Nanobody designs against a sigma-70 region 4 domain-containing protein

The starting design is a 120-residue nanobody that sits on a mostly helical face of its target, an RNA polymerase sigma-70 region 4 domain-containing protein from the Terrabacteria group. All structures here are computed, and every statement about binding comes from a prediction rather than a measurement.

Target sequence: MDVTRKRARAWLRMCSRIELDRAMEEARLTEQQREVIELMFTRGLSVVAIKLRCNMDESTVKRILARSYDKIYNVIM

Starting nanobody: EVQLVESGGGLVQPGGSLRLSCTTSTSDVFVKNMGWYRQAPGKQRELVASIGLLGDTKYADSMKGRFTISRDNARNTVFLEMNNLTTEDTAVYYCNALLRIRGRPLQYYWGQGTQVTVSS

Backbone model:
Amino acid sequence: MDVTRKRARAWLRMCSRIELDRAMEEARLTEQQREVIELMFTRGLSVVAIKLRCNMDESTVKRILARSYDKIYNVIM
Amino acid sequence: EVQLVESGGGLVQPGGSLRLSCTTSTSDVFVKNMGWYRQAPGKQRELVASIGLLGDTKYADSMKGRFTISRDNARNTVFLEMNNLTTEDTAVYYCNALLRIRGRPLQYYWGQGTQVTVSS
């Protein structure tokens, strides 16, 4: 995972719920992207748990996360 | 409408310290960047320090090492710790923020300023 995605993930781990909601709206995350981000960063689910809950494969979860990180980084940088 | 509310200014002796703070009047904003500028009488407004959402800071060369900017992103609040003040630091200090109000464009907003006076 590249440096910008790692920075976005680090920020998401530390931000408040209010900041998270604002950033997701600013970044124009899709409904699916928002759901995956919320499951990981507010409910603490792993990639494996998210795939089972959302009935998708692990690579699809990782791709959704990666795109979400790119969108978040573009608004917080 | 949003306002930036500054506090912490005042009169201090040379060598003293002050802590400025600035908060948005509402939490319903996306605050991308916050910072401090100052303007001494007869001089142009100049950057003191700025800080982004990722914590990246920028300082004017003359403030390096004496001033520290920080922010509490949850409260949309920015701080400026000013140490070892001299009479040359006497100025009005302005809070500045790059933010978006829901449904409006991302743009800069300014506080009304807080006076810092360094005098014997």

Numbering runs sequentially along each chain, without an antibody scheme. In CDR1, F30 rests against target R22, A23, E26 and V75, and D28 forms a salt bridge with R22. In CDR2, L53 lies against target I76 and hydrogen-bonds through its backbone to W11, L54 meets target R7, W11, Y73 and I76, and D56 pairs with R7. CDR3 offers R100 and R102 to target E26 and E25, while framework N73 hydrogen-bonds to target E19. Each variant alters the nanobody in the reference, the best design so far, and is compared with it.

What D28E with D56P produces is weaker predicted binding. The model cannot place this variant reliably. Both aspartates pair with target arginines in the reference, D28 with R22 and D56 with R7. Glutamate keeps the charge at a longer reach, while proline removes it and constrains the backbone, so either could be responsible.

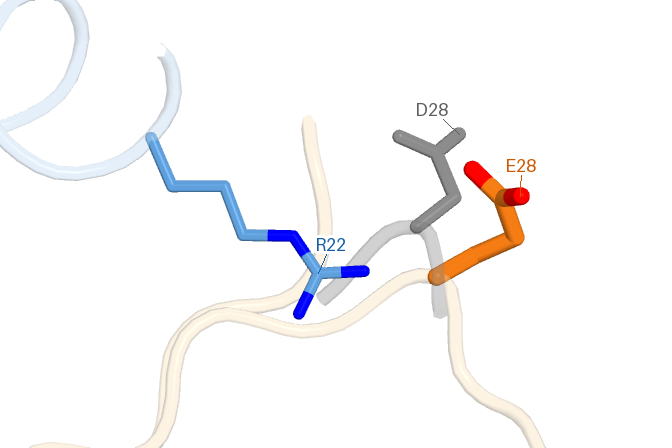
D28E beside target R22, with the old side chain gray, the new one orange and target residues blue. Dashes in these pictures mark polar contacts in a single prediction; the text counts only contacts that most of the models share.

The bottom line on S27Y with G52N is greatly improved predicted binding. Neither original residue has a steady contact. Y27 now grazes target R22, and N52 settles against target M77. The backbones of binder L53 and L54 gain hydrogen bonds to the backbone of target I76, and binder K32 gains one to that of target N74. CDR2 seems better seated, though the substitutions cannot be credited separately. This variant becomes the reference.

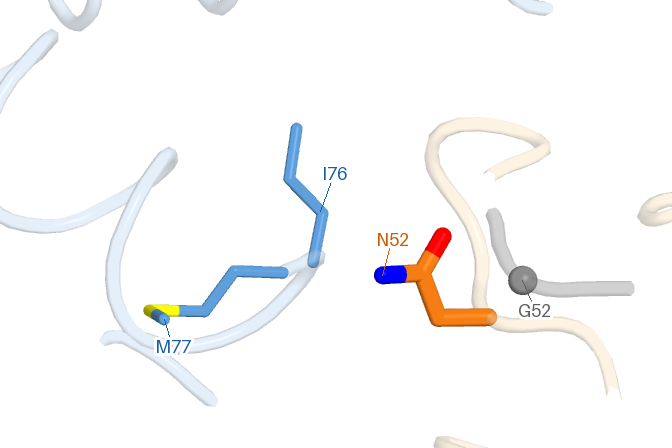
G52N with target I76 and M77.

Predicted affinity for F30H with D56E is severely compromised, and no dependable pose emerges. Histidine is smaller and more polar than phenylalanine, and probably a poorer match for target V75 and the aliphatic stretches of R22 and E26. The longer glutamate may also misplace the charge that meets target R7.

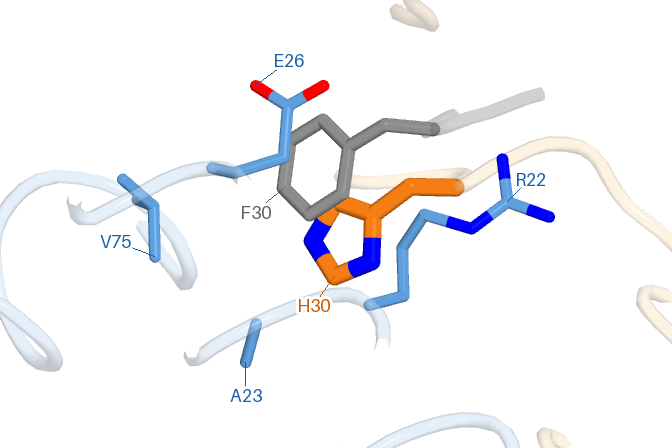
F30H among target R22, A23, E26 and V75.

When N52R and L54M go into the binder, predicted affinity falls. R52 still lies against target M77, and M54 keeps most of the leucine's contacts but loses target W11. Binder L53 gives up its hydrogen bonds to target W11 and I76, and K32 its bond to target N74. Hydrophobic character at 54 is retained, so the loss may reflect shape there or the bulkier arginine nearby.

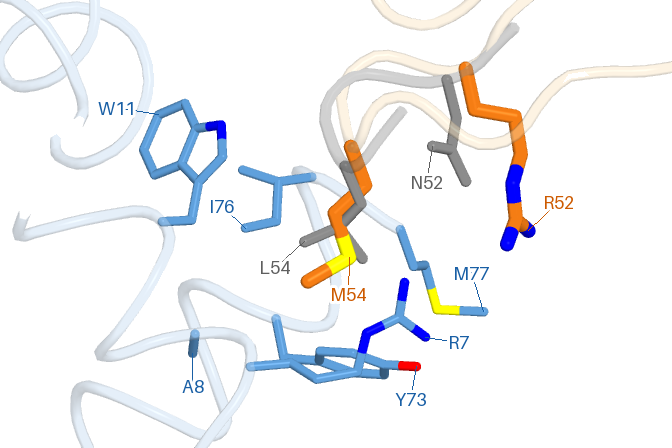
L54M and N52R with target R7, W11, Y73, I76 and M77.

L54D with R100Y produces far weaker predicted binding. The model finds no convincing placement. Aspartate brings a charge to the largely nonpolar patch of target W11, Y73, I76 and M77, while tyrosine cannot reproduce the salt bridge from R100 to target E26. Both are plausible costs.

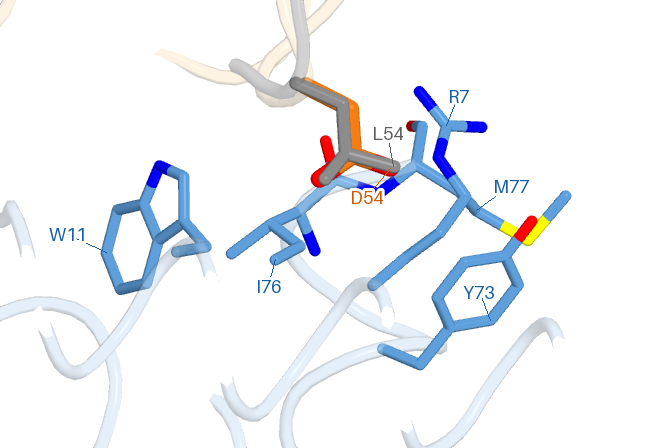
L54D laid onto the earlier design's pose, with target R7, W11, Y73, I76 and M77.

For Y27S, N52G, L54I and Q107S together, the verdict is much poorer predicted binding, with the pose left uncertain. The first two undo the earlier gain, and isoleucine changes the shape of the side chain facing target W11 and Y73. Q107, in CDR3, has no steady contact to lose.

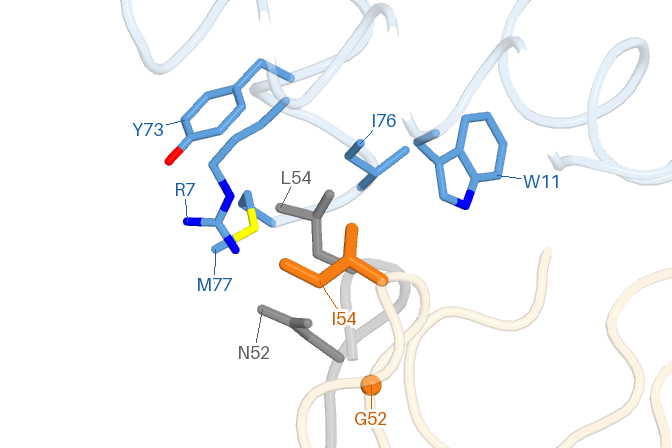
L54I and N52G with target R7, W11, Y73, I76 and M77.

With Y27H and V29T, predicted affinity is essentially unaltered. H27 loses the tyrosine's glancing contact with target R22, T29 makes a backbone hydrogen bond to that arginine, and binder N73 lets go of target E19. These changes may offset each other, and tyrosine at 27 appears dispensable in this setting. The reference stays.

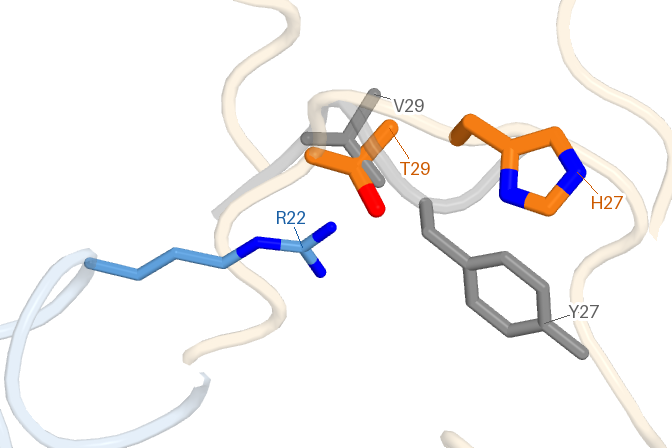
V29T and Y27H near target R22.

When N52G and L54I are introduced on their own, predicted affinity drops sharply. G52 no longer reaches target M77. I54 keeps I76 and M77 but loses target R7, W11 and Y73, along with the backbone bond to I76. The hydrogen bonds from binder L53, and from K32 to target N74, also disappear. Y27 is present here, so it cannot sustain the interface against this pair of CDR2 changes.

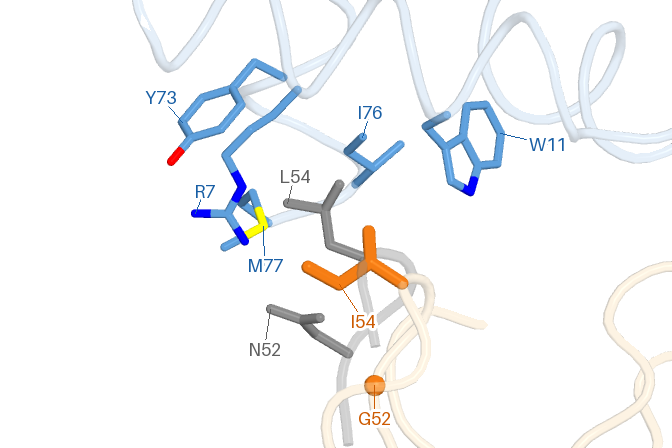
L54I and N52G against target R7, W11, Y73, I76 and M77.

What F30L with N52F yields is weaker predicted binding. The pose shifts, with L30 lying against target W11, E19 and A23 instead of R22, E26 and V75, and F52 only brushing M77. Binder K32 finds a salt bridge with target E26, D28 a backbone bond to R22, and L53 some packing against W11. These apparently do not repay the lost hydrogen bonds from L53 to target W11 and I76 and from K32 to N74.

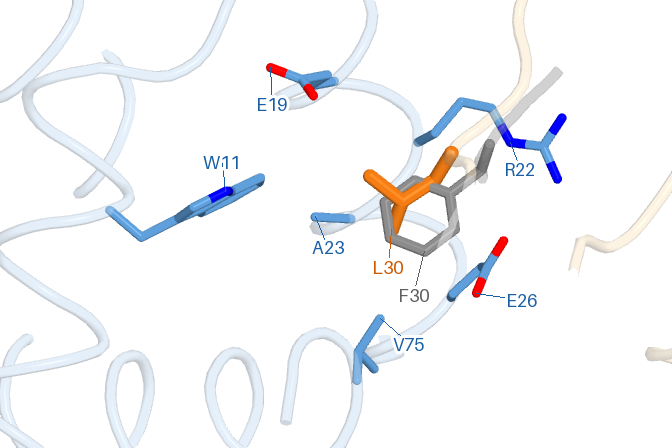
F30L, with the old binder laid onto the new pose, among target W11, E19, R22, A23, E26 and V75.

The result of Y27N, V29I, L54F and D56E is far poorer predicted binding. The modelled complex is too uncertain to read. Positions 27 and 29 only skim target R22 in the reference, so suspicion falls more on CDR2, where phenylalanine may crowd the leucine's site and glutamate lengthens the partner of target R7.

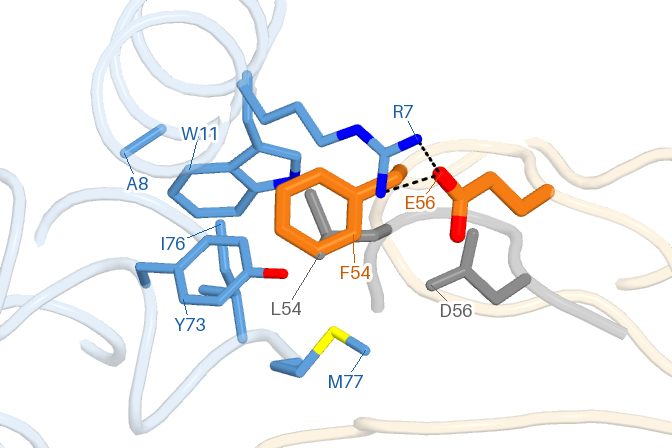
L54F and D56E with target R7, W11, Y73, I76 and M77.

Predicted affinity is badly compromised for K32S with R102Y, and the nanobody has no settled position. In the reference, K32 hydrogen-bonds to the backbone of target N74 and V75, which serine may be too short to reach. Tyrosine at 102 removes the positive charge that pairs with target E25.

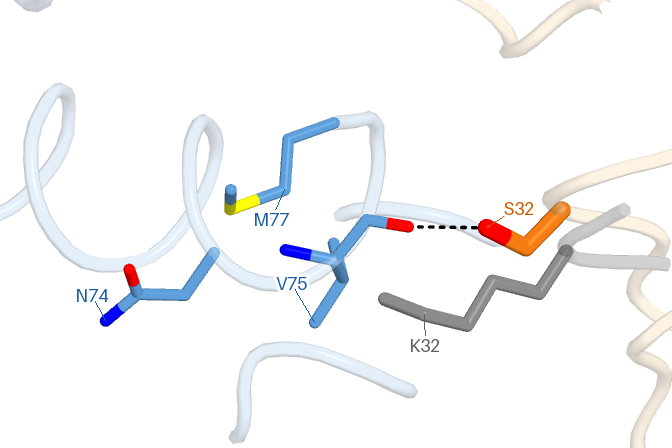
K32S with target N74, V75 and M77.

Putting F30L and L53D into the binder lowers predicted affinity steeply. No trustworthy pose results. Leucine again replaces the ring beside target V75. Aspartate could in principle keep the backbone bonds of L53, but it sets a charge against nonpolar target I76, which probably adds to the cost.

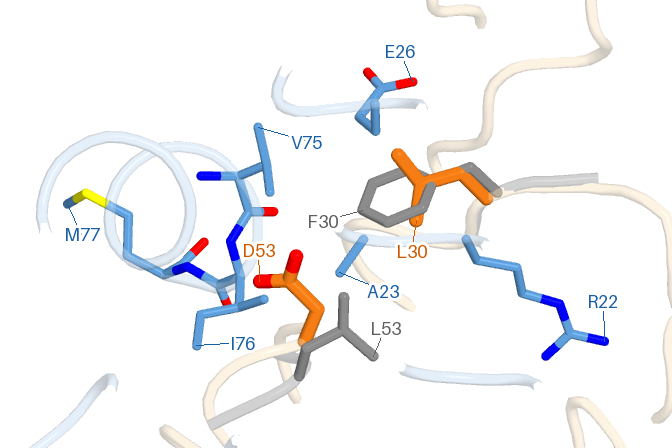
F30L and L53D laid onto the earlier design's pose, with target R22, A23, E26, V75, I76 and M77.

K32L with L53V produces much weaker predicted binding, and the model cannot settle on an arrangement. A leucine side chain at 32 cannot donate hydrogen bonds to the target backbone. Valine at 53 stays nonpolar, but is shorter and branches closer to the main chain, which may disturb the fit against target I76.

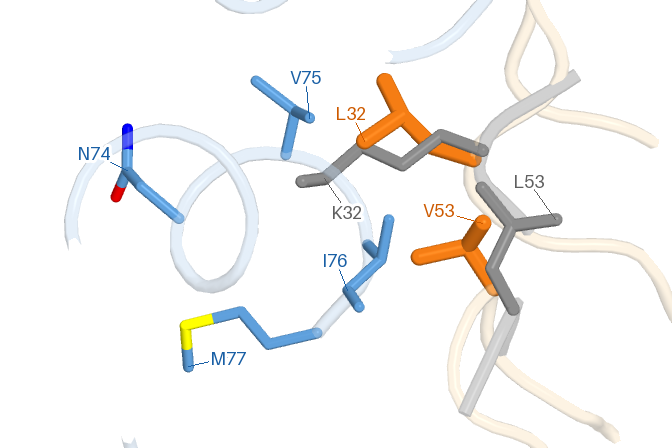
L53V and K32L laid onto the earlier design's pose, with target N74, V75, I76 and M77.

The bottom line on D56S with R100K is far poorer predicted binding, again without a reliable pose. Serine forfeits the salt bridge to target R7. Lysine keeps the charge facing target E26 but lacks arginine's broad, flat guanidinium group. The loss at 56 could be enough by itself, so lysine is not separately judged.

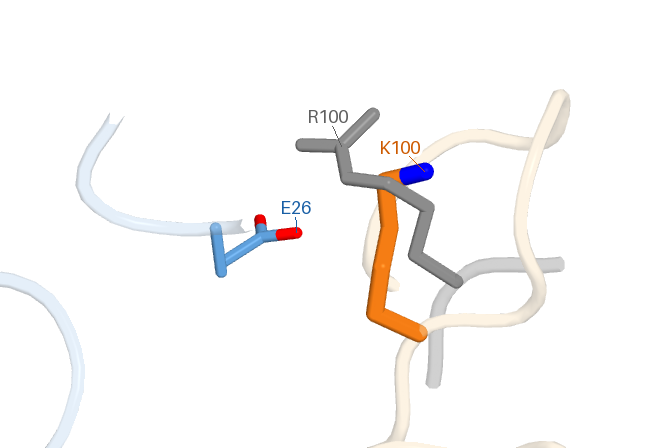
R100K beside target E26.

Predicted affinity for V29F with N33V is improved. The contacts do not explain why: F29 just skims target R22, as valine does, and position 33 has no steady contact before or after. An indirect effect on the shape of CDR1 is possible. Both substitutions pass into the new reference.

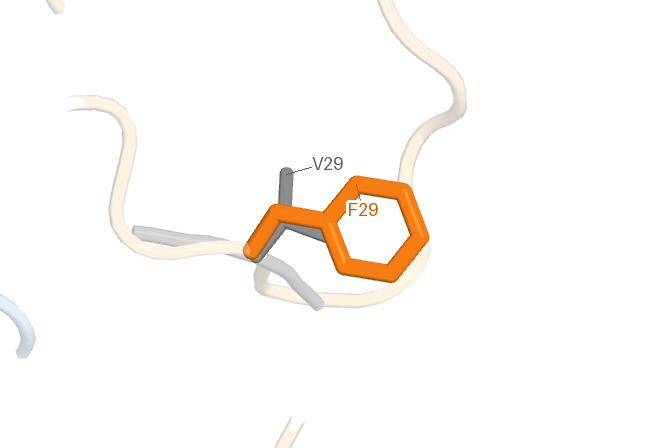
V29F, with no target residue close enough to be drawn.

When L54V and L106F go in, predicted affinity falls a long way. V54 keeps target R7 and I76, including the backbone bond, but loses W11, Y73 and M77. Binder K32 loses its bonds to the backbone of target V75 and M77, and binder N76 loses one that the reference makes to target R22. In CDR3, F106 meets target E26 more fully than leucine does, which apparently cannot offset an underfilled site at 54.

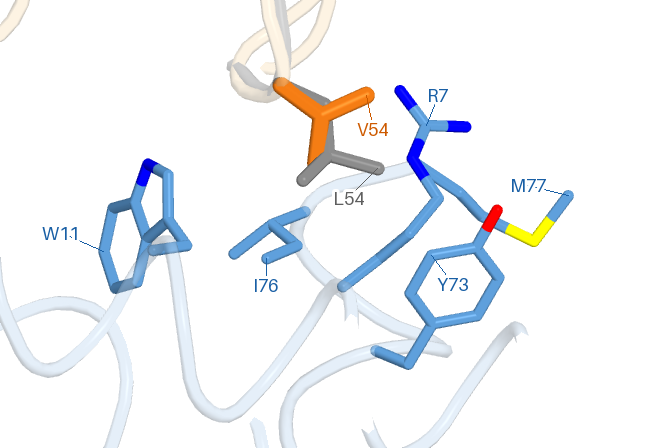
L54V with target R7, W11, Y73, I76 and M77.

What D28N, F29V, K32N and R104G produce together is tighter predicted binding. N32 keeps the hydrogen bond to the backbone of target V75, though the lysine's bonds to N74 and M77 go, as does that from binder N76 to target R22. Positions 28 and 104 have no steady contact before or after, and 29 loses only a marginal one. The contacts do not account for the gain, but it suggests that neither F29 nor a charge at 32 is required. This variant becomes the reference.

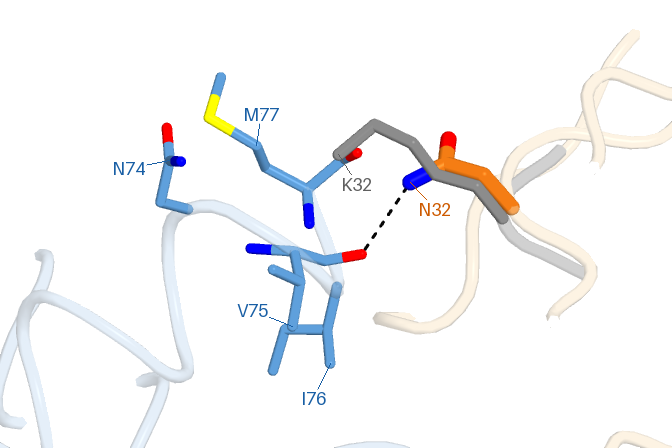
K32N with target N74, V75, I76 and M77.

That reference is the best design overall, with a confidently modelled interface and far better predicted binding than the start. It carries S27Y, D28N, K32N, N33V, G52N and R104G, with position 29 back at valine.

Final nanobody: EVQLVESGGGLVQPGGSLRLSCTTSTYNVFVNVMGWYRQAPGKQRELVASINLLGDTKYADSMKGRFTISRDNARNTVFLEMNNLTTEDTAVYYCNALLRIRGGPLQYYWGQGTQVTVSS

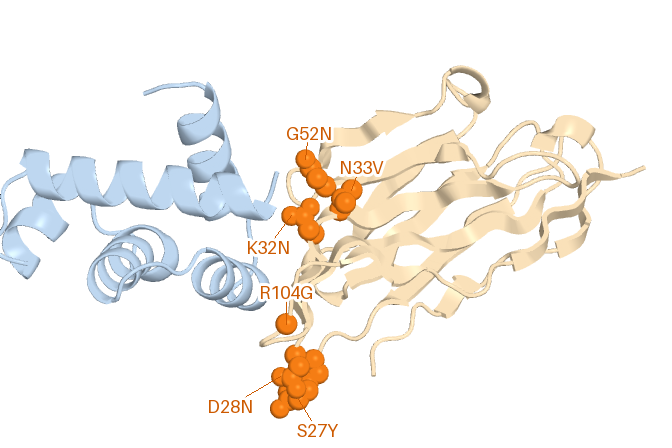
The whole final complex, with the target pale blue, the binder pale orange and side chains that differ from the start as orange spheres.

The predictions favor a binder whose CDR2 lies closely along the target's C-terminal residues, with N52 against M77 and the backbones of L53 and L54 bonded to I76. Leucine at 54 fits the patch formed by target R7, W11, Y73, I76 and M77, and every variant with methionine, isoleucine, valine, phenylalanine or aspartate there fares worse. In CDR1, they favor phenylalanine at 30 against target R22, E26 and V75, and a donor at 32 that reaches the V75 backbone, as asparagine and lysine do. Around this core they favor matched charges, with binder D56 facing target R7, R100 facing E26 and R102 facing E25, while framework N73 and A74 hydrogen-bond to the target's E19 and R22 region.

Binder positions 27 to 29 appear the most tolerant. The changes to avoid, on these predictions, are charges at 53 or 54, reshaping either leucine, replacing the phenylalanine at 30 and disturbing those salt bridges. Since every variant combines substitutions, these preferences are inferred from recurring patterns, and no single substitution is tested alone.